# Fitting a minibinder to a hemerythrin-like helical surface

A phenylalanine, in the company of two tyrosines and several acidic side chains, marks a helical site on our target, a hemerythrin-like domain-containing protein from Alphaproteobacteria. A 63-residue minibinder meets it mainly through its first and third helices.

Target sequence: MKWDESYATGVKEIDDQHKMLFETTEVYRDVLAEGDGKTSYPGFLEFLAAYVEIHFAVEEECMLAHKCPFAGKNKAEHKQFMVAVRNEETAFQELGFEIGRVLKLLDLIENWLDSHIRRIDVHLNDCVN

Starting binder: SNKRRELILAMFDFFRALREAPDDEEELDRLFKEMMDKLGEDDKDFRKFIIELFKNILKKIKQ

Modelled complex:
């Protein structure tokens, strides 16, 4: 998936963090297509989990500071996404790398990012300005 | 771009090393420097964000 202006929140720090997430999933899909997915997966998953935790904190603090009316919904959706990430961390630890499960996770991440950013995060522009 | 791909792969390597060998401070320092060199100096806010990721993982490891 590629970032475009329809995802813009108007908050540069958050937009830059979203762009990196989009690029991260693209790079990992390329690694999978090249046959190197198993080797890179522990690093991808560790980076993703750490990245989204801090990114979500940045967004949530921004929404609280500006008293955005959707802050509660935003936090609830972040919590649901973190459950999905932690479920995969557990599955990877117990079952190891499995290409079908990994591809489904990538679809989940990309679909979640597209939906969440367009429905919630883009309204930061109205809130902070 | 190939530069952005190389940065992201360096991040995967660094975060894998944090998970798998958190006590190997010399290797972690080498990988961190490689990652930060590829990130560059153009975006100080994003560099601070990456440093916070590192600190967050270290706290979890020490728990």

The structures are computed rather than measured, so read every effect on binding as a prediction.

## Variant 1

Binder glutamate 52, which grazes target Ile54 from helix 3, changes to alanine. I read this as a non-event for predicted binding. Ala52 makes no lasting contact, and there was probably little to lose.

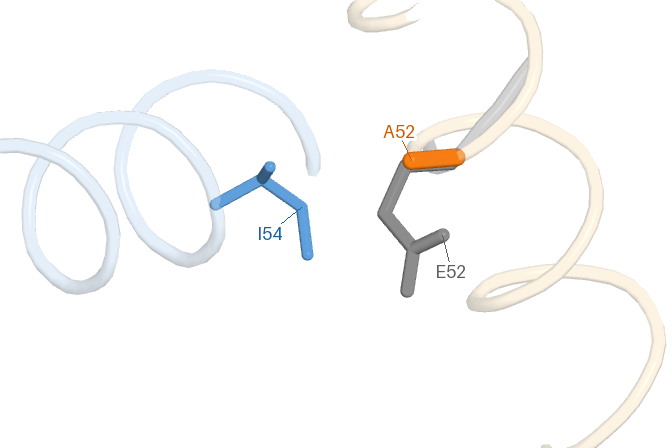
Glutamate 52 to alanine beside target Ile54, with the old side chain gray, the new orange and the target blue. Only one of the repeated predictions is pictured each time, with dashes for its possible hydrogen bonds; the text follows the consensus of the predictions, so the two can differ.

## Variant 2

Leucine 9, against target Val27, changes to isoleucine, and leucine 53, against target Phe47, Ala50, Tyr51 and Ile54, to alanine. Modelled engagement likely remains steady. Both replacements only brush the target, while binder Ile57 picks up target Glu46, perhaps compensating.

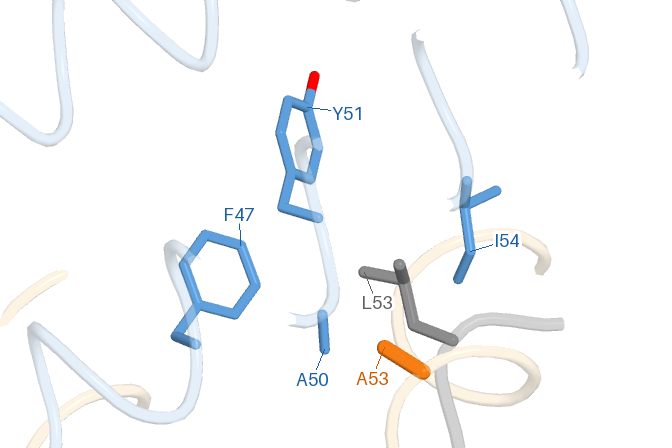
Leucine 53 to alanine, with target Phe47, Ala50, Tyr51 and Ile54.

## Variant 3

The binder is modified through arginine 4 to glutamine and leucine 9 to valine, where it touched target Glu23 and Val27, and predicted affinity holds. Gln4 keeps the packing on Glu23 without the salt bridge, and Val9 skims Val27. That bridge looks dispensable.

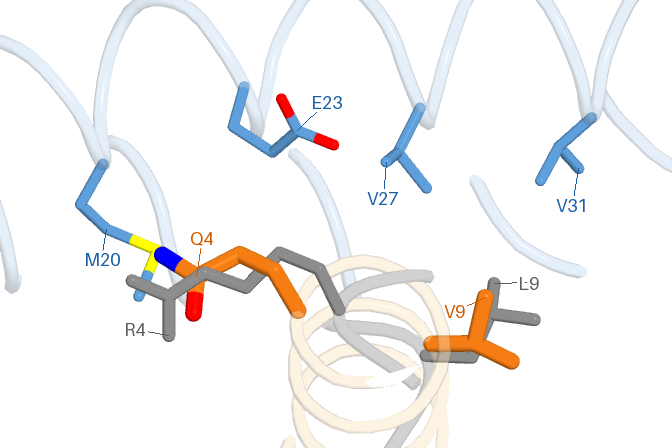
Arginine 4 to glutamine and leucine 9 to valine, near target Glu23 and Val27.

## Variant 4

Phenylalanine 12, nestled among target Thr24, Tyr28, Gly43 and Phe44, changes to histidine, and leucine 53, by target Phe47 and Tyr51, to tyrosine. Following this, the binder is expected to bind less tightly. It docks differently, His12 hydrogen-bonding to target Tyr51 and Tyr53 to the target's Met20 backbone. Either change could be responsible.

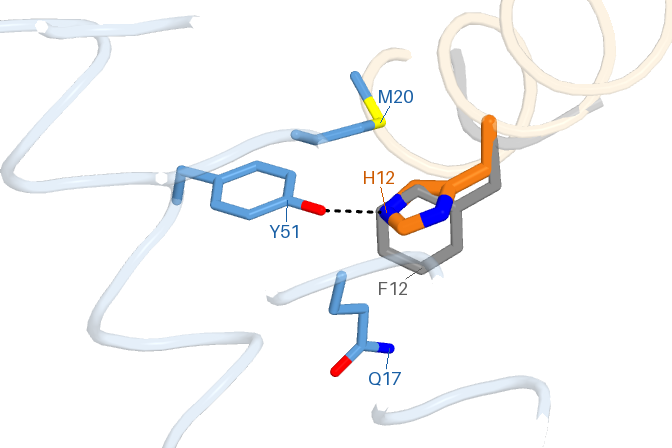
Phenylalanine 12 to histidine near target Gln17, Met20 and Tyr51, the old binder overlaid on the new pose.

## Variant 5

Arginine 5, which touches target Val27 and pairs with Glu34, changes to valine, and phenylalanine 46, on target Met20, to leucine. To my eye, the prediction is a draw. Val5 still meets Val27, while the salt bridge and Phe46's contact disappear, so neither seems essential.

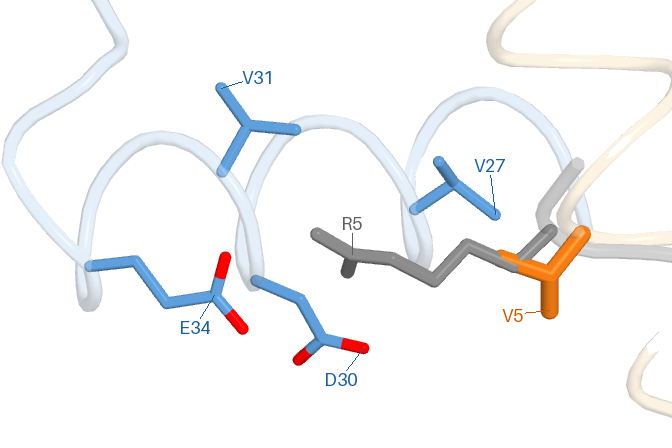
Arginine 5 to valine, with target Val27 and Glu34.

## Variant 6

Phenylalanine 49 changes to glycine, removing a ring that touches target Gln17, Tyr51, Ile54, His55 and Val58. Computed engagement likely stays level. Gly49 has no steady partner, but binder Asp45 and Ile50 now reach target Lys12 and Met20, which may offset the loss.

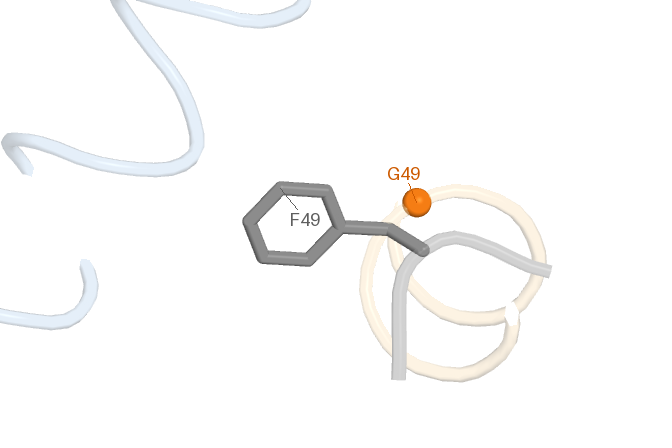
Phenylalanine 49 to glycine, the old binder overlaid on the new pose.

## Variant 7

Helix 1 is modified through arginine 19 to tyrosine, where it grazed target Pro42, Glu46 and Phe92, and predicted affinity falls. Tyr19 rests against all three, but binder Phe12 loses target Gly43. Perhaps extra packing cannot replace a positive charge near Glu46.

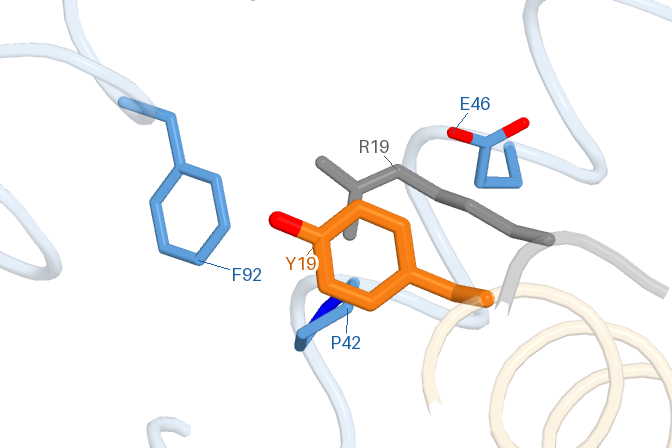
Arginine 19 to tyrosine, with target Pro42, Glu46 and Phe92.

## Variant 8

Still on the starting design, aspartate 42, a loop residue without steady target contact, changes to methionine. The binder is now expected to bind more tightly, and this becomes the working design. Met42 has no steady contact either. Binder Arg16 gains target Pro42, binder Phe49 trades target Tyr51 for Asp16 and Met20, and binder Phe46 leaves Met20. Shedding negative charge may suit an acidic target, though the contacts offer no direct explanation.

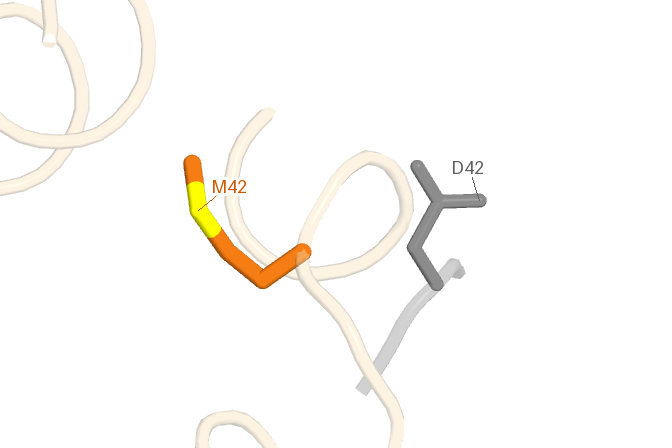
Aspartate 42 to methionine, the old binder overlaid on the new pose.

## Variant 9

Phenylalanine 12, whose pocket now includes target Phe47, changes to isoleucine. As I see it, this is a predicted loss. The pose shifts, and Ile12 reaches only target Ser40, Gly43 and Phe44. A shorter, branched side chain apparently cannot span the pocket.

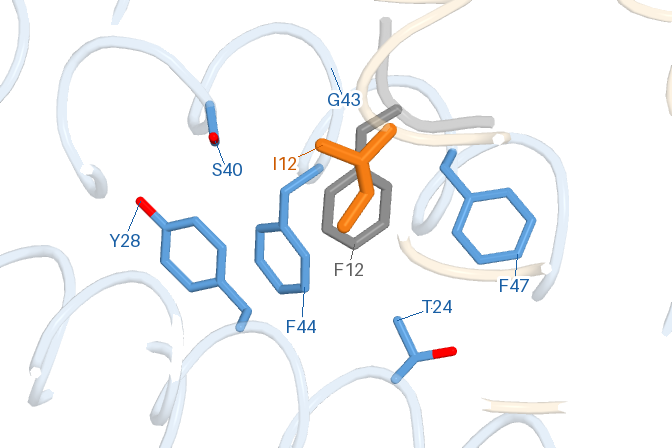
Phenylalanine 12 to isoleucine, with target Thr24, Tyr28, Phe44 and Phe47.

## Variant 10

Arginine 19, salt-bridged to target Glu46 in the working design, changes to glutamate. Modelled engagement likely fades. Glu19 sets one carboxylate beside another, and binder Phe12 and Arg16 lose target Gly43 and Pro42, plausibly through repulsion.

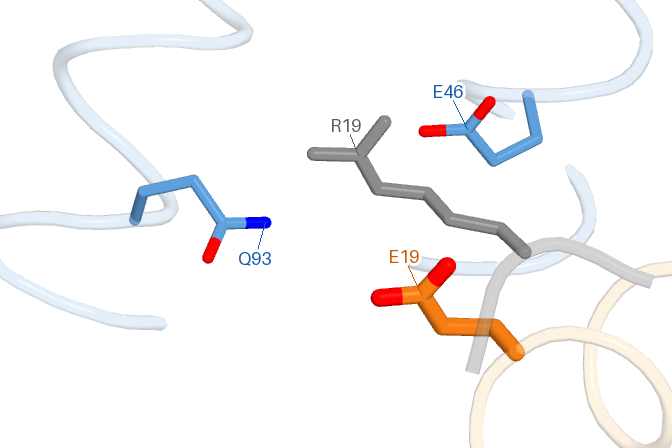
Arginine 19 to glutamate, with target Glu46 and Gln93.

## Variant 11

Helix 3 is modified through leucine 53 to valine, at target Tyr51, and phenylalanine 54 to leucine, off the interface. Predicted affinity rises, and both changes join the working design. Val53 keeps Tyr51, binder Ile57 now reaches it too, and Leu54 remains uninvolved. Smaller side chains may let the helix settle, but I cannot credit either alone.

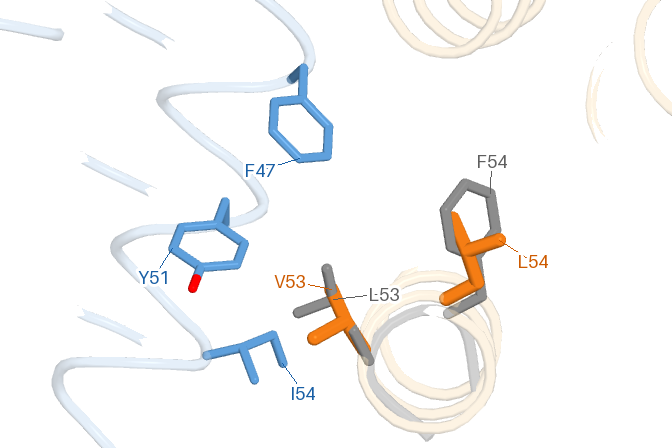
Leucine 53 to valine and phenylalanine 54 to leucine, with target Phe47, Tyr51 and Ile54.

## Variant 12

Phenylalanine 12, in its pocket, changes to methionine, and phenylalanine 14, without a target partner, to serine. After these changes, looser binding is expected. Met12 retains only target Gly43 and Phe44, suggesting an underfilled pocket. Ser14 makes no steady contact but might weaken the binder's own core.

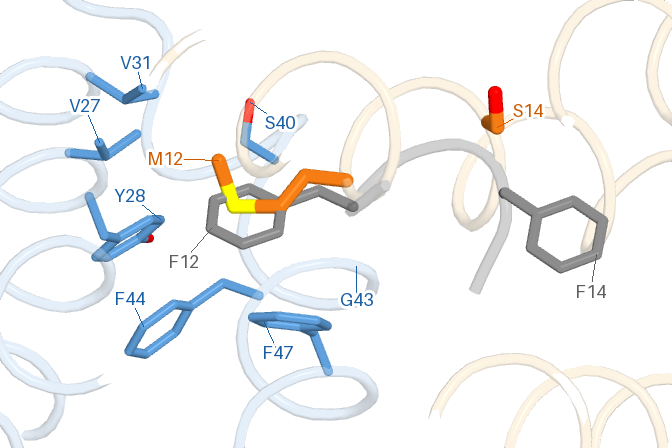
Phenylalanine 12 to methionine and phenylalanine 14 to serine, with target Tyr28, Gly43, Phe44 and Phe47.

## Variant 13

Arginine 16, on target Pro42, changes to tryptophan, and lysine 60, on target Ile54, to glycine. I count this a loss for predicted binding. Trp16 covers target Pro42 and Gly43, Gly60 lets go, and binder Ile57 trades target Tyr51 for Phe47. Losing two positive charges or putting glycine in a helix could each contribute.

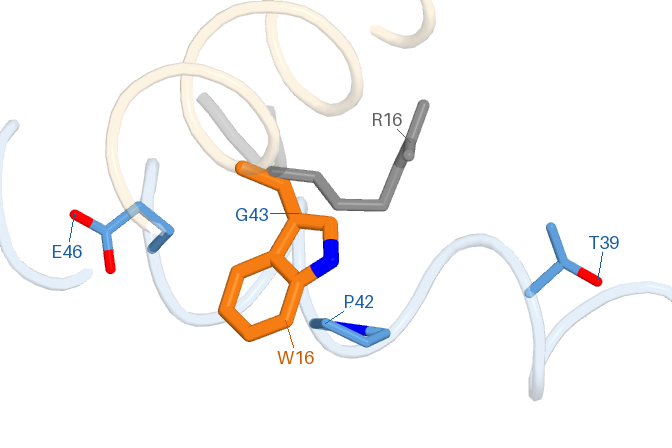
Arginine 16 to tryptophan, with target Pro42 and Gly43.

## Variant 14

Arginine 5, the partner of target Val27 and Glu34, changes to glutamate. Computed engagement likely drops sharply. Glu5 lies near target Glu23 and Glu26, the pose shifts, and binder Phe12 loses target Thr24, Gly43 and Phe47. Since valine was tolerated earlier, I suspect repulsion more than the missing bridge.

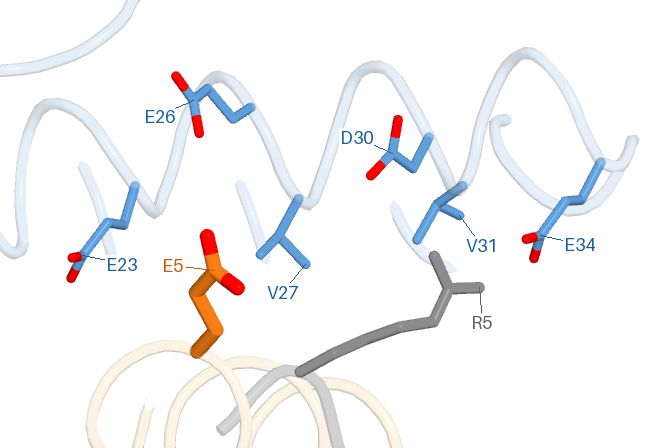
Arginine 5 to glutamate, with target Glu23, Glu26, Val27 and Glu34.

## Variant 15

The binder is altered through phenylalanine 15 to aspartate, where it lay against target Glu46 and Phe47, and modelled affinity declines. It adopts another pose, with Asp15 by target Met20. An acid presumably fits poorly between a glutamate and an aromatic ring.

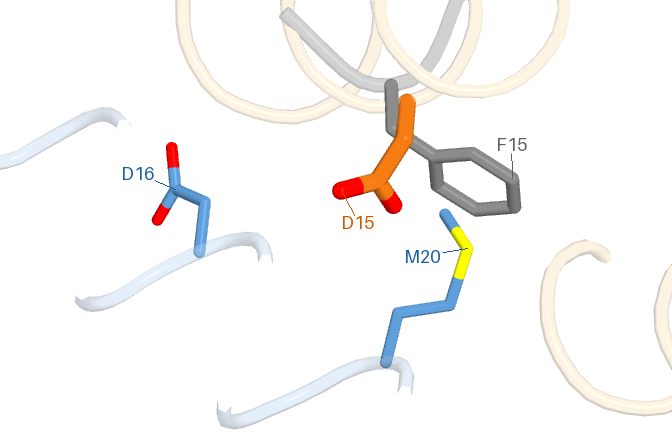
Phenylalanine 15 to aspartate near target Asp16 and Met20, the old binder overlaid on the new pose.

## Variant 16

Arginine 4, paired with target Glu23, changes to phenylalanine. The result is expected to bind about as tightly as the working design. In a shifted pose, Phe4 lies along target Lys19, Met20 and Glu23. Binder Arg5 swaps target Glu34 for Glu23 and Asp30, perhaps balancing some lost packing at binder Phe12.

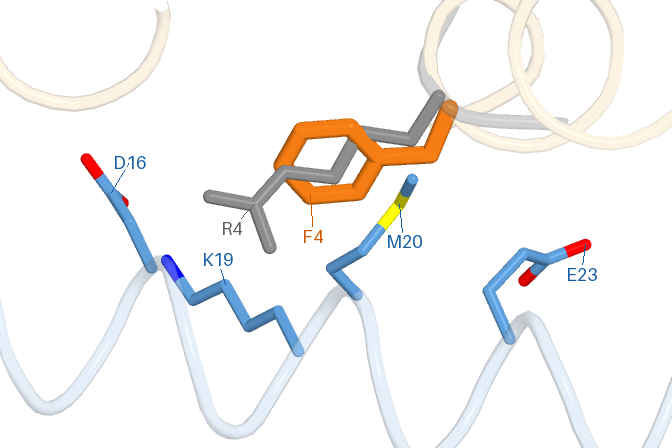
Arginine 4 to phenylalanine near target Lys19, Met20 and Glu23, the old binder overlaid on the new pose.

## Variant 17

Arginine 5, on target Val27 and Glu34, changes to lysine, and the pocket-filling phenylalanine 12 to methionine. My reading is a predicted loss. Lys5 preserves both interactions, whereas Met12 again misses target Thr24, Tyr28 and Phe47. That points toward the lost ring, although methionine is never tested alone.

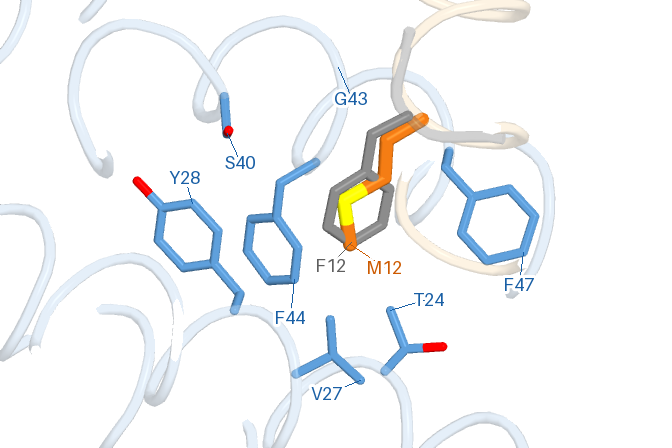
Phenylalanine 12 to methionine, with target Thr24, Tyr28, Phe44 and Phe47.

## Variant 18

Phenylalanine 49, now against target Asp16, Gln17 and Met20, changes to isoleucine. Modelled engagement likely weakens. Ile49 turns to target Tyr51 and Ile54, the pose shifts, and binder Phe12 loses target Thr24 and Phe47. Glycine was tolerated in the starting design, so the cost may reflect this displacement or the ring's new setting.

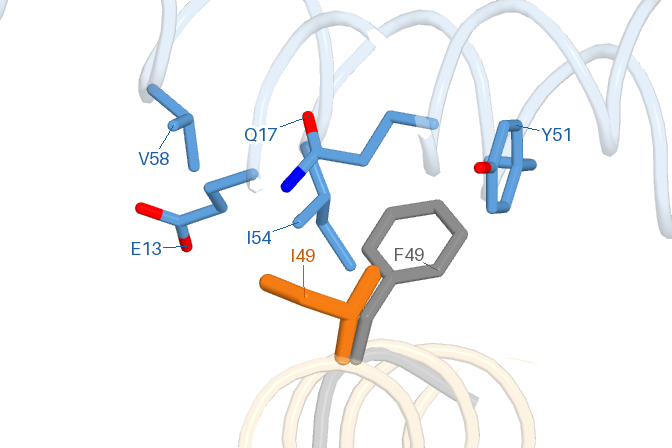
Phenylalanine 49 to isoleucine near target Gln17, Tyr51 and Ile54, the old binder overlaid on the new pose.

## What this target wants

The best design is variant 11, carrying aspartate 42 to methionine, leucine 53 to valine and phenylalanine 54 to leucine. It is predicted to bind far better than the start, with a confidently modelled interface.

Final binder: SNKRRELILAMFDFFRALREAPDDEEELDRLFKEMMDKLGEMDKDFRKFIIEVLKNILKKIKQ

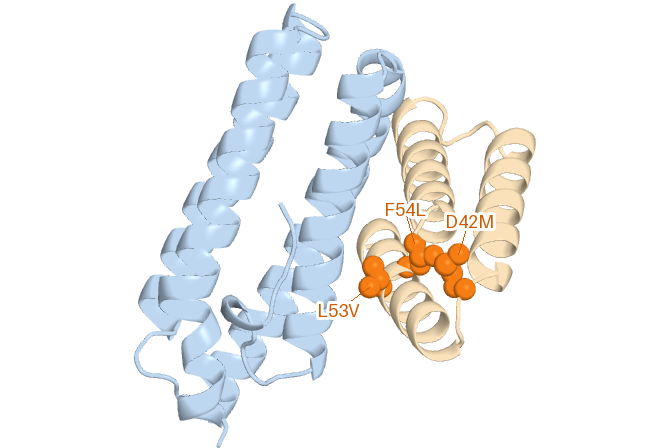
The final complex, target pale blue and binder pale orange, with changed side chains as orange spheres.

The predictions favor a hydrophobic face on binder helix 1: phenylalanine at 12, reaching target Thr24, Tyr28, Gly43, Phe44 and Phe47, and a ring rather than an acid at 15. Binder Ile8 and Met11 add packing but are untested. They also favor arginine at 19, facing target Glu46, while position 4 is permissive.

On helix 3, the favored arrangement has Phe49 by target Met20, and the smaller Val53 and Leu54 pair, with Val53 and Ile57 against target Tyr51. In the loop, methionine is preferred to aspartate at 42. The models argue against acids at binder positions 5, 15 and 19, against giving up the phenyl ring at 12, and against assuming that extra packing means tighter binding.